Mutations in a minibinder against a Megasphaera single-stranded DNA-binding protein

The surface covered by the binder consists of several β-strands, with adjoining loops and a helix, on a single-stranded DNA-binding protein from Megasphaera. The binder, a minibinder of 86 residues, meets it through helices 3 and 4. All structures and effects on binding described here are computed rather than measured, and may be mistaken.

Target sequence, possibly one domain of the protein: MNQIIVSGNLGDDPRTAVTATGRAVARFSLCSKMKYTDANGEQKEIPEWHRCIAWGKIADDVSMFLSKGDYIMALGREQSRSYTDKNNIKRSITEINVQSIWMTLMYFREKSQKSAQTPQNYKDIGQEVHEEEIPF

Starting binder sequence: GEEEEKEIEAAFLSLMERHGLNELKESFIKLMESGKPSAEELAKFLNKAERVLGEKAQGKEEFSDEDIETIKKSLDYLYDLLRKAQ

Here is the predicted structure of the unmutated complex.
């Protein structure tokens, strides 16, 4: 199994949709801090972006509870896929297929569901291009 | 039940020790000594655990598949306790 744990802040609100078969999907990016020691021995940090995709019930949870800037920890499987971009160029991307998410702050917030991000996005059936043009 | 909970706790302690996460380990020990940690105590620990474990995982394959399963079980268990404590 090629499982990975990542944590960080969402770069934007999750993008959600429903596939042609009626399955919920959510996409989001996480910004992690990668630490390294430079040539002078000083500790430095740079951002590292992770593309995340969630399906089904996890996608519903993402849509319901996550917003831009939220800090989460996610467990998933790293996977690569190919797609053709809007310029008709074949590209390959690496994504984390999310199996679990954890966020402490959501257990303390008295928040109802986020109405702007769930039911209306479920009408985008049949899009073959999952356009996440976010390298950040 | 109680036997599964003790197994989860022991596995998590072992994981933290093997990976040199001594401060997180000591925090966990203190958290569980009371037998009934408060929601605030659980949330504080979980926030710390998410940051520490997330930073440790920055290098690919720092955790084995078995470690990852232990982390998942441990976090799920503690979040369940948090939900019940509220």
């Amino acid at each position: 199994m090629n499982q990975i744990i990542v944590s960080g802040n969402l770069g934007d609100d999750p993008r959600t949709a429903v596939t042609a078969t009626g399955r919920a999907v959510a996409r989001f990016s996480l910004c992690s801090k990668m630490k390294y020691t430079d040539a002078n021995g000083e500790q430095k940090e740079i951002p590292e972006w992770h593309r995340c995709i969630a399906w089904g019930k996890i996608a519903d949870d993402v849509s319901m509870f996550l917003s831009k800037g939220d800090y989460i920890m996610a467990l998933g499987r790293e996977q690569s896929r190919s797609y053709t971009d809007k310029n008709n160029i074949k590209r390959s991307i690496t994504e984390i297929n999310v199996q679990s998410i954890w966020m402490t702050l959501m257990y303390f917030r008295e928040k109802s569901q986020k109405s702007a991000q769930t039911p209306q996005n479920y009408k985008d059936i049949g899009q073959e291009v999952h356009e996440e043009e976010i390298p950040f | 039940g109680e036997e599964e909970e003790k197994e989860i706790e022991a596995a998590f302690l072992s994981l933290m020790e093997r990976h040199g996460l001594n401060e997180l380990k000591e925090s966990f020990i203190k958290l569980m000594e009371s037998g009934k940690p408060s929601a605030e105590e659980l949330a504080k620990f979980l926030n710390k655990a998410e940051r520490v474990l997330g930073e440790k995982a920055q290098g690919k394959e720092e955790f084995s598949d078995e470690d990852i399963e232990t982390i998942k079980k441990s976090l799920d268990y503690l979040y369940d306790l948090l939900r019940k404590a509220q």

Each design mutates the baseline, the best binder up to that point, and is compared with it.

(1) G54V adds a branched side chain to helix 3, where Gly54 grazes the target's Ser7. The modelled interface deteriorates, and the binder can no longer be placed reliably. The helix probably lies too close to the target strand to accommodate valine.

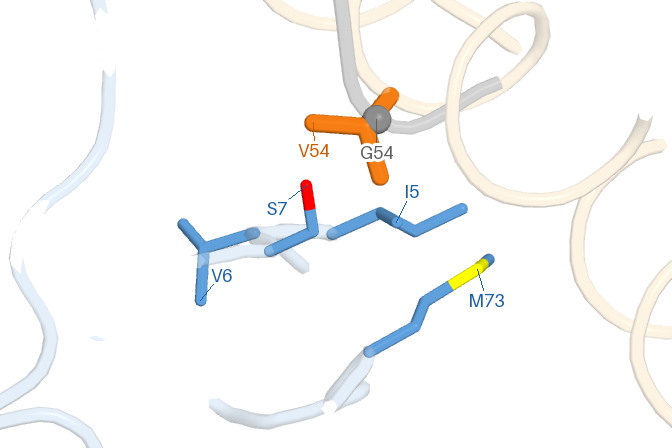
G54V near the target's Ile5, Val6, Ser7 and Met73, with the old side chain gray, the new one orange and target residues blue. These views use one predicted model apiece and draw its polar contacts as dashes; a bond that most other predictions lack is treated as absent in the text.

(2) D65S replaces an aspartate in helix 4 that rests against the target's Met1. The predicted effect is neutral, and the baseline stands. Serine makes no lasting contact, suggesting that this touch on the target's N-terminus contributes little.

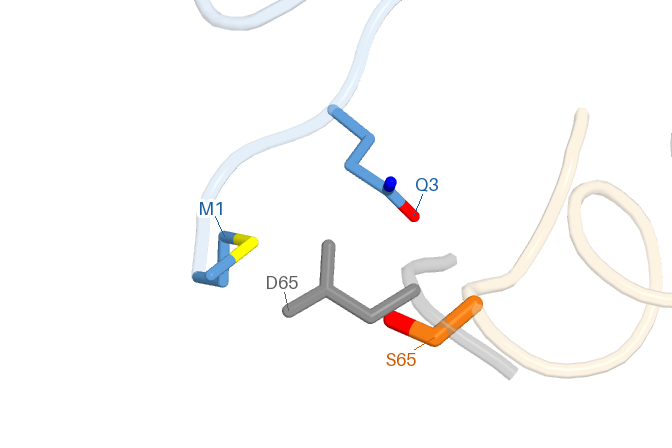
D65S with the target's Met1 and Gln3.

(3) Tyr79 in helix 4 lies against the target's Trp102, Met103 and Thr104, and hydrogen-bonds to Thr104, including its backbone. With Y79K, the predicted effect is negative. No dependable binding arrangement emerges, perhaps because a charged amine is poorly suited to this largely nonpolar patch.

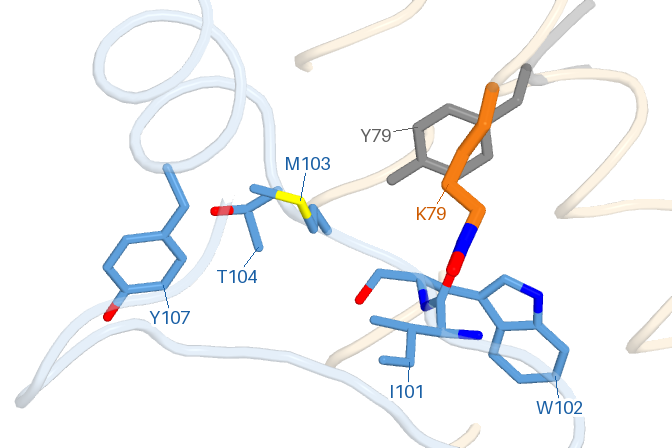
Y79K beside the target's Trp102, Met103, Thr104 and Tyr107.

(4) L75R puts arginine in helix 4, where the binder's Leu75 contacts the target's Met73 and Trp102. The modelled interface deteriorates. The binder's placement becomes uncertain, plausibly because burying a charge against these hydrophobic residues costs hydration that they cannot replace.

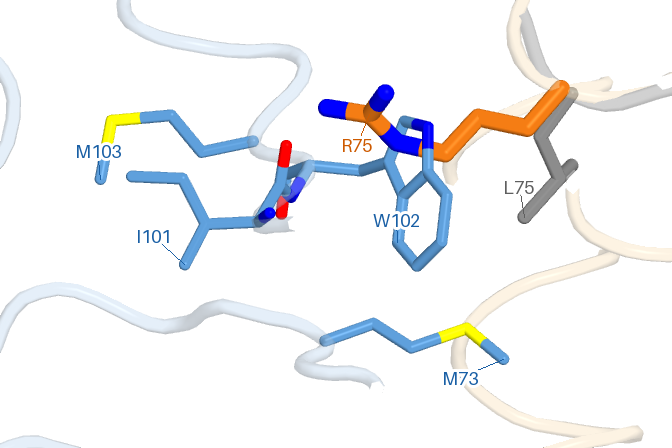
L75R, superimposed on the baseline's pose, near the target's Met73 and Trp102.

(5) Glu50 in helix 3 leans on the target's Met73 and Trp102 and hydrogen-bonds to its Thr104. On mutation to methionine, E50M, the modelled interface improves, and this design becomes the baseline. Met50 contacts the target's Met73, Trp102, Met103 and Thr104. A flexible nonpolar chain likely suits this surface better than a carboxylate, enough to outweigh several losses: Glu50's hydrogen bond, one from the binder's Tyr79 to Thr104, and the contacts of its Leu75 and Leu82 with the target's Met73 and Tyr107, respectively.

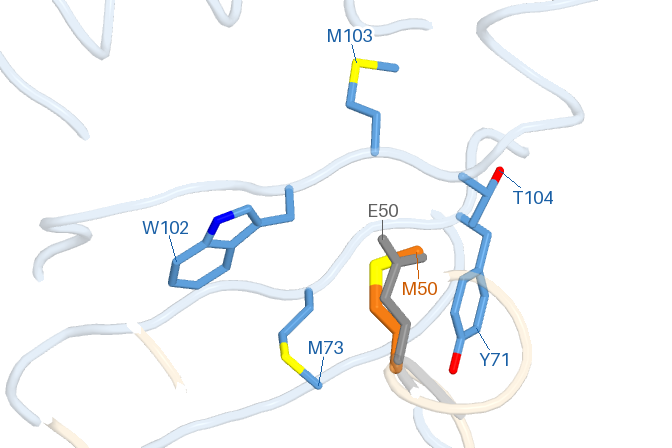
E50M among the target's Tyr71, Met73, Trp102, Met103 and Thr104.

(6) Q86M changes the binder's last residue, a loop glutamine with no persistent target contact. The modelled interface is no better or worse, so glutamine stays. Methionine reaches the target's Leu105, but a contact from a presumably mobile chain end may be worth little.

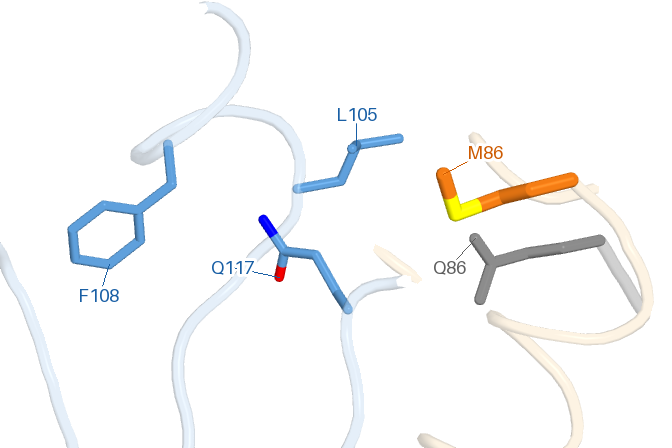
Q86M with the target's Leu105, Phe108 and Gln117.

(7) E55M removes a glutamate in helix 3 that forms a salt bridge with the target's Lys35. The predicted effect is negligible, and the mutation is not kept. Methionine lies along the same lysine, so nonpolar contact may compensate for an ion pair already weakened by water.

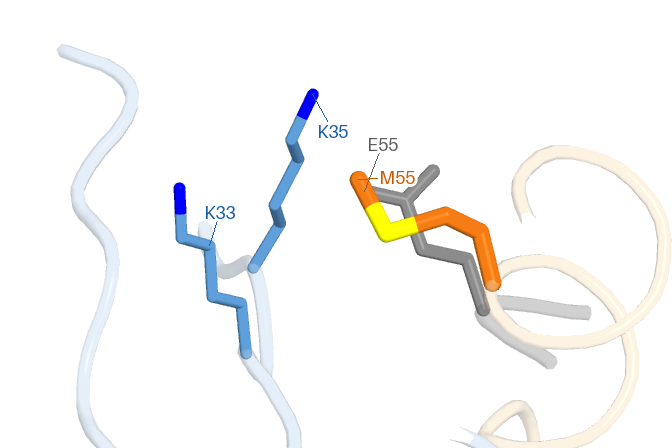
E55M beside the target's Lys33 and Lys35.

(8) Arg51 in helix 3 sits against the target's Tyr71, and R51Q makes it shorter and uncharged. Predicted binding is essentially unchanged, as is the baseline. Gln51 retains the contact and forms a backbone hydrogen bond to Tyr71, which suggests that the positive charge is dispensable.

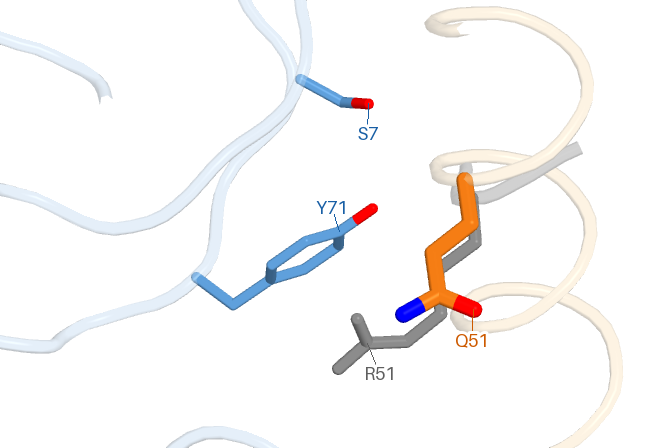
R51Q with the target's Ser7 and Tyr71.

(9) A49K introduces a long, charged side chain in helix 3, where Ala49 only brushes the target's Met73. Here the predicted effect is strongly negative, and no trustworthy complex is obtained. So faint an original contact does not explain this, although lysine might disturb the packing of the binder's own helices.

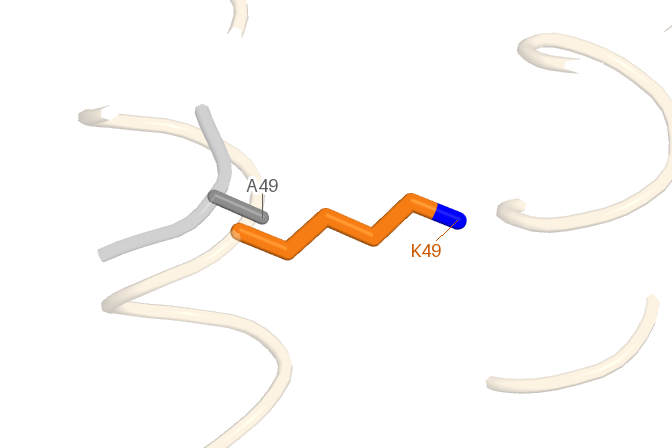
A49K, with no target residue near enough to be drawn.

(10) L75F places an aromatic ring at the binder's Leu75, which now contacts only Trp102 of the target. The predicted effect is positive, and the mutation joins E50M in the baseline. Phe75 touches both Trp102 and Met73, restoring the contact lost in design 5. The ring probably fills more of the hydrophobic space while avoiding the charge that arginine brought.

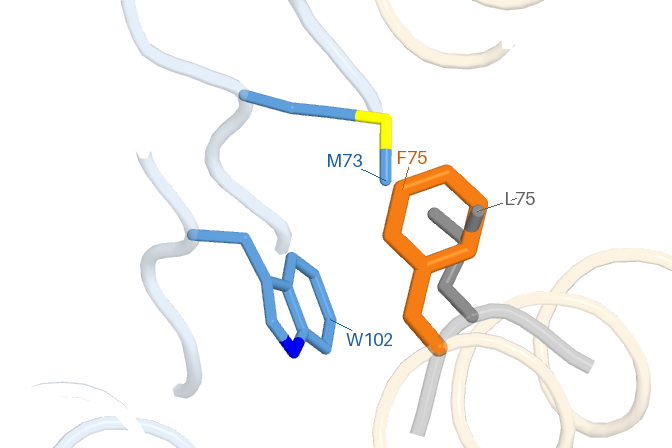
L75F with the target's Met73 and Trp102.

(11) G54S gives a small polar side chain to the binder's Gly54, which lies at the edge of contact with the target's Ser7. The modelled interface deteriorates sharply. This happens although serine meets the target's Val6 and Ser7 and hydrogen-bonds to the latter, while the binder's Leu82 gains the target's Leu105. Taken with valine, the result suggests that even a small side chain hinders the helix's close approach.

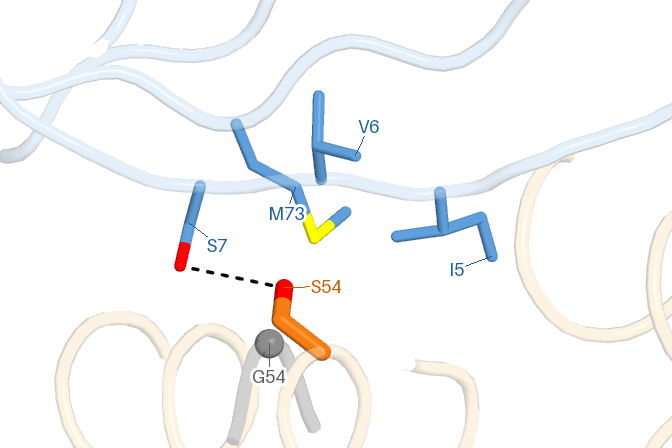
G54S near the target's Ile5, Val6, Ser7 and Met73.

(12) Arg83 in helix 4 has no regular partner on the target. For R83F, the predicted effect is negative. Phenylalanine meets the target's Phe108, and the binder's Gln58 and Leu82 gain the target's Ser32 and Leu105, respectively. These additions leave the result unexplained, though a partly exposed site may favor a charged residue.

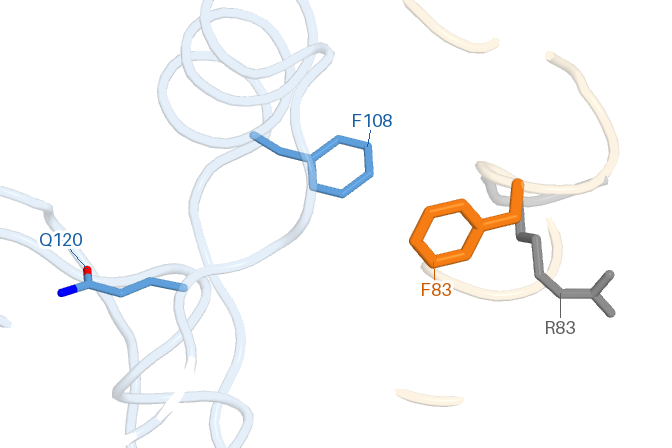
R83F with the target's Phe108 and Gln120.

(13) Q58K adds a positive charge in helix 3, where Gln58 lightly skirts the target's Ser32, Lys33, Met34, Glu48 and His50. A large deterioration of the modelled interface follows, leaving the binder's position unresolved. Although the target's Glu48 offers an opposite charge, lysine may fit poorly here or be repelled by its Lys33.

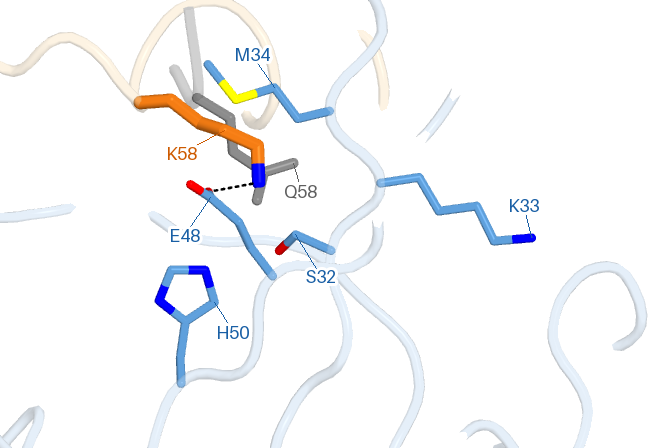
Q58K among the target's Ser32, Lys33, Met34, Glu48 and His50.

(14) I71F enlarges an isoleucine in helix 4 that rests on the target's Ile5. The predicted effect is markedly negative. The ring keeps that contact and reaches the target's Met73, but the backbone hydrogen bond between the binder's Met50 and the target's Ser7 disappears. The extra bulk may push helix 3 away from the strand.

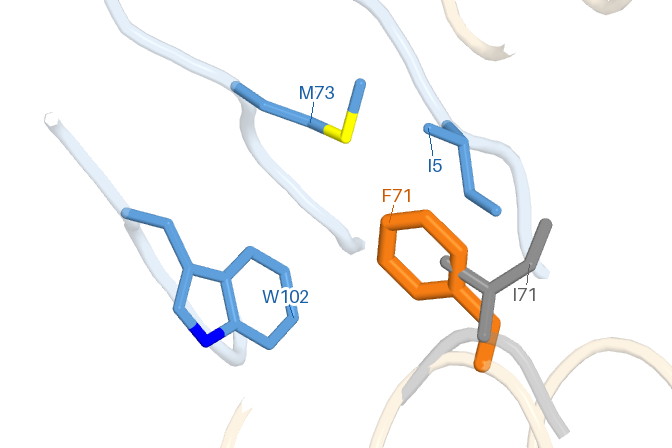
I71F with the target's Ile5, Met73 and Trp102.

(15) F75Y adds a hydroxyl to the binder's Phe75, which contacts the target's Met73 and Trp102. The modelled interface deteriorates severely. Tyrosine retains only Trp102, and the binder moves, bringing its Leu46 onto that tryptophan. Its Met50 loses the backbone hydrogen bond to the target's Ser7, while its Ile68 and Ile71 leave the target's Leu75 and Ile5, respectively. As with arginine, a polar tip seems incompatible with this hydrophobic site.

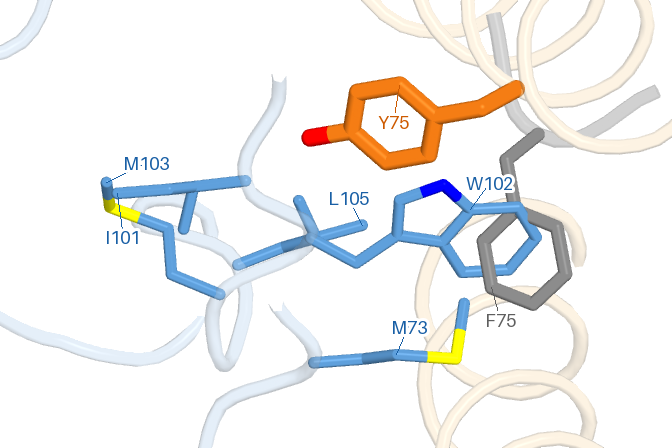
F75Y near the target's Met73, Ile101, Trp102 and Met103.

(16) Q86R puts a charge on the binder's terminal Gln86, now in marginal contact with the target's Leu105. The predicted effect is neutral, and the baseline is retained. Arginine finds no stable partner, and its similarity in outcome to methionine points to a tolerant position.

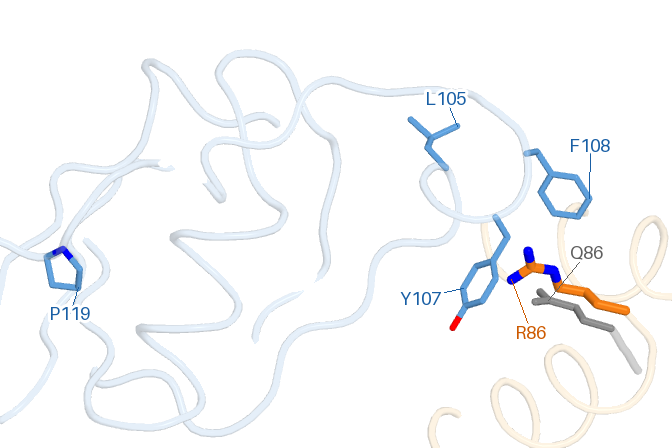
Q86R with the target's Leu105, Tyr107, Phe108 and Pro119.

(17) The binder's Tyr79 now contacts the target's Trp102 and Met103 and hydrogen-bonds to the Met103 backbone. With Y79M the modelled interface improves, and the mutation is carried forward. Met79 lies against the target's Trp102 and Tyr107. The binder's Leu82 and Gln86 also reach Tyr107, and its Leu46 gains the target's Thr104, while its Met50 loses Met103. Flexible like lysine but uncharged, methionine may let the binder settle against the target's helix, offsetting the lost hydrogen bond.

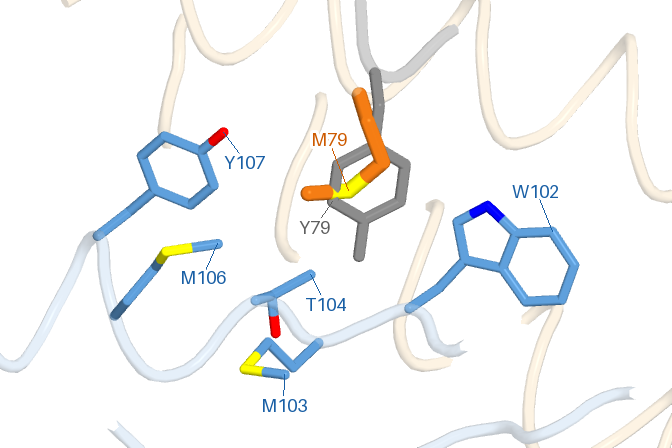
Y79M beside the target's Trp102, Met103, Thr104 and Tyr107.

(18) I68L alters the branching of an isoleucine in helix 4 that touches the target's Gln3 and Leu75. The modelled interface holds level, and isoleucine is kept. Leucine preserves those contacts, while the binder's Phe63 takes over from its Ile71 against the target's Ile5. Either aliphatic shape appears adequate.

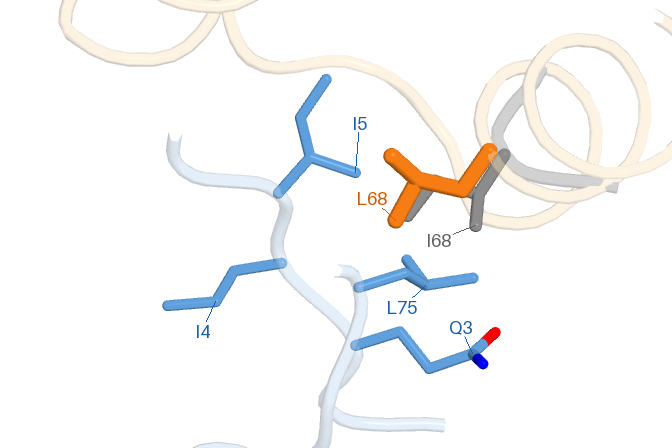
I68L with the target's Gln3, Ile4, Ile5 and Leu75.

(19) L82I makes the reverse exchange in helix 4, where Leu82 lies against the target's Tyr107. There is no appreciable predicted effect, so the baseline stands. Isoleucine only grazes the ring, implying that close contact from this position is not essential.

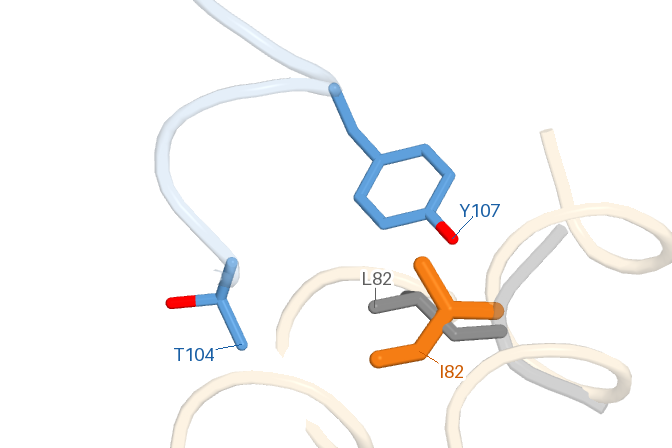
L82I with the target's Thr104 and Tyr107.

The best binder overall is design 17, which carries E50M, L75F and Y79M. Its modelled interface is greatly improved over the starting one and is predicted with confidence.

Final binder sequence: GEEEEKEIEAAFLSLMERHGLNELKESFIKLMESGKPSAEELAKFLNKAMRVLGEKAQGKEEFSDEDIETIKKSFDYLMDLLRKAQ

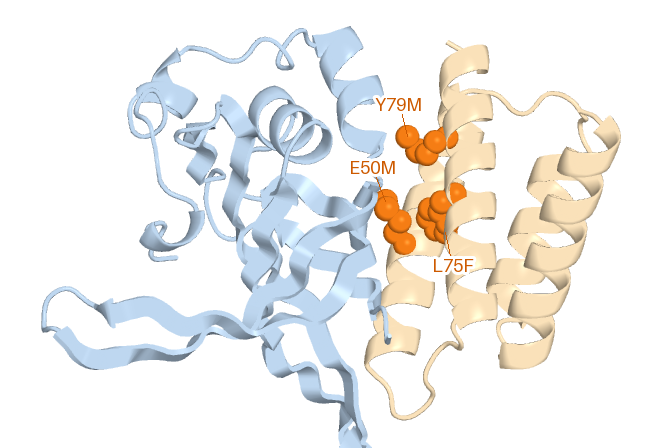
The final complex, with the target pale blue, the binder pale orange and side chains that differ from the start shown as orange spheres.

The predictions favor a binder that covers the target's Met73, Trp102 and Tyr107 with nonpolar side chains: methionine at binder positions 50 and 79, and phenylalanine at 75. Aliphatic residues at 68 and 71 extend this cover to the target's Leu75 and Ile5. Around this core, the final model has hydrogen bonds from the binder's Asn47, Gln58 and Asp76 to the target's Thr104, Glu48 and Trp102, respectively, although only Gln58 is tested by mutation.

The predictions also favor retaining glycine at binder position 54, alanine at 49 and glutamine at 58, however faint their contacts can appear. They disfavor a polar or charged tip at 75, lysine at 49, 58 or 79, and phenylalanine at 71 or 83, whereas positions 51, 55, 65, 68, 82 and 86 tolerate the substitutions tried. On this target, an added contact or hydrogen bond seems to count for less than a close, nonpolar fit around Met73 and Trp102.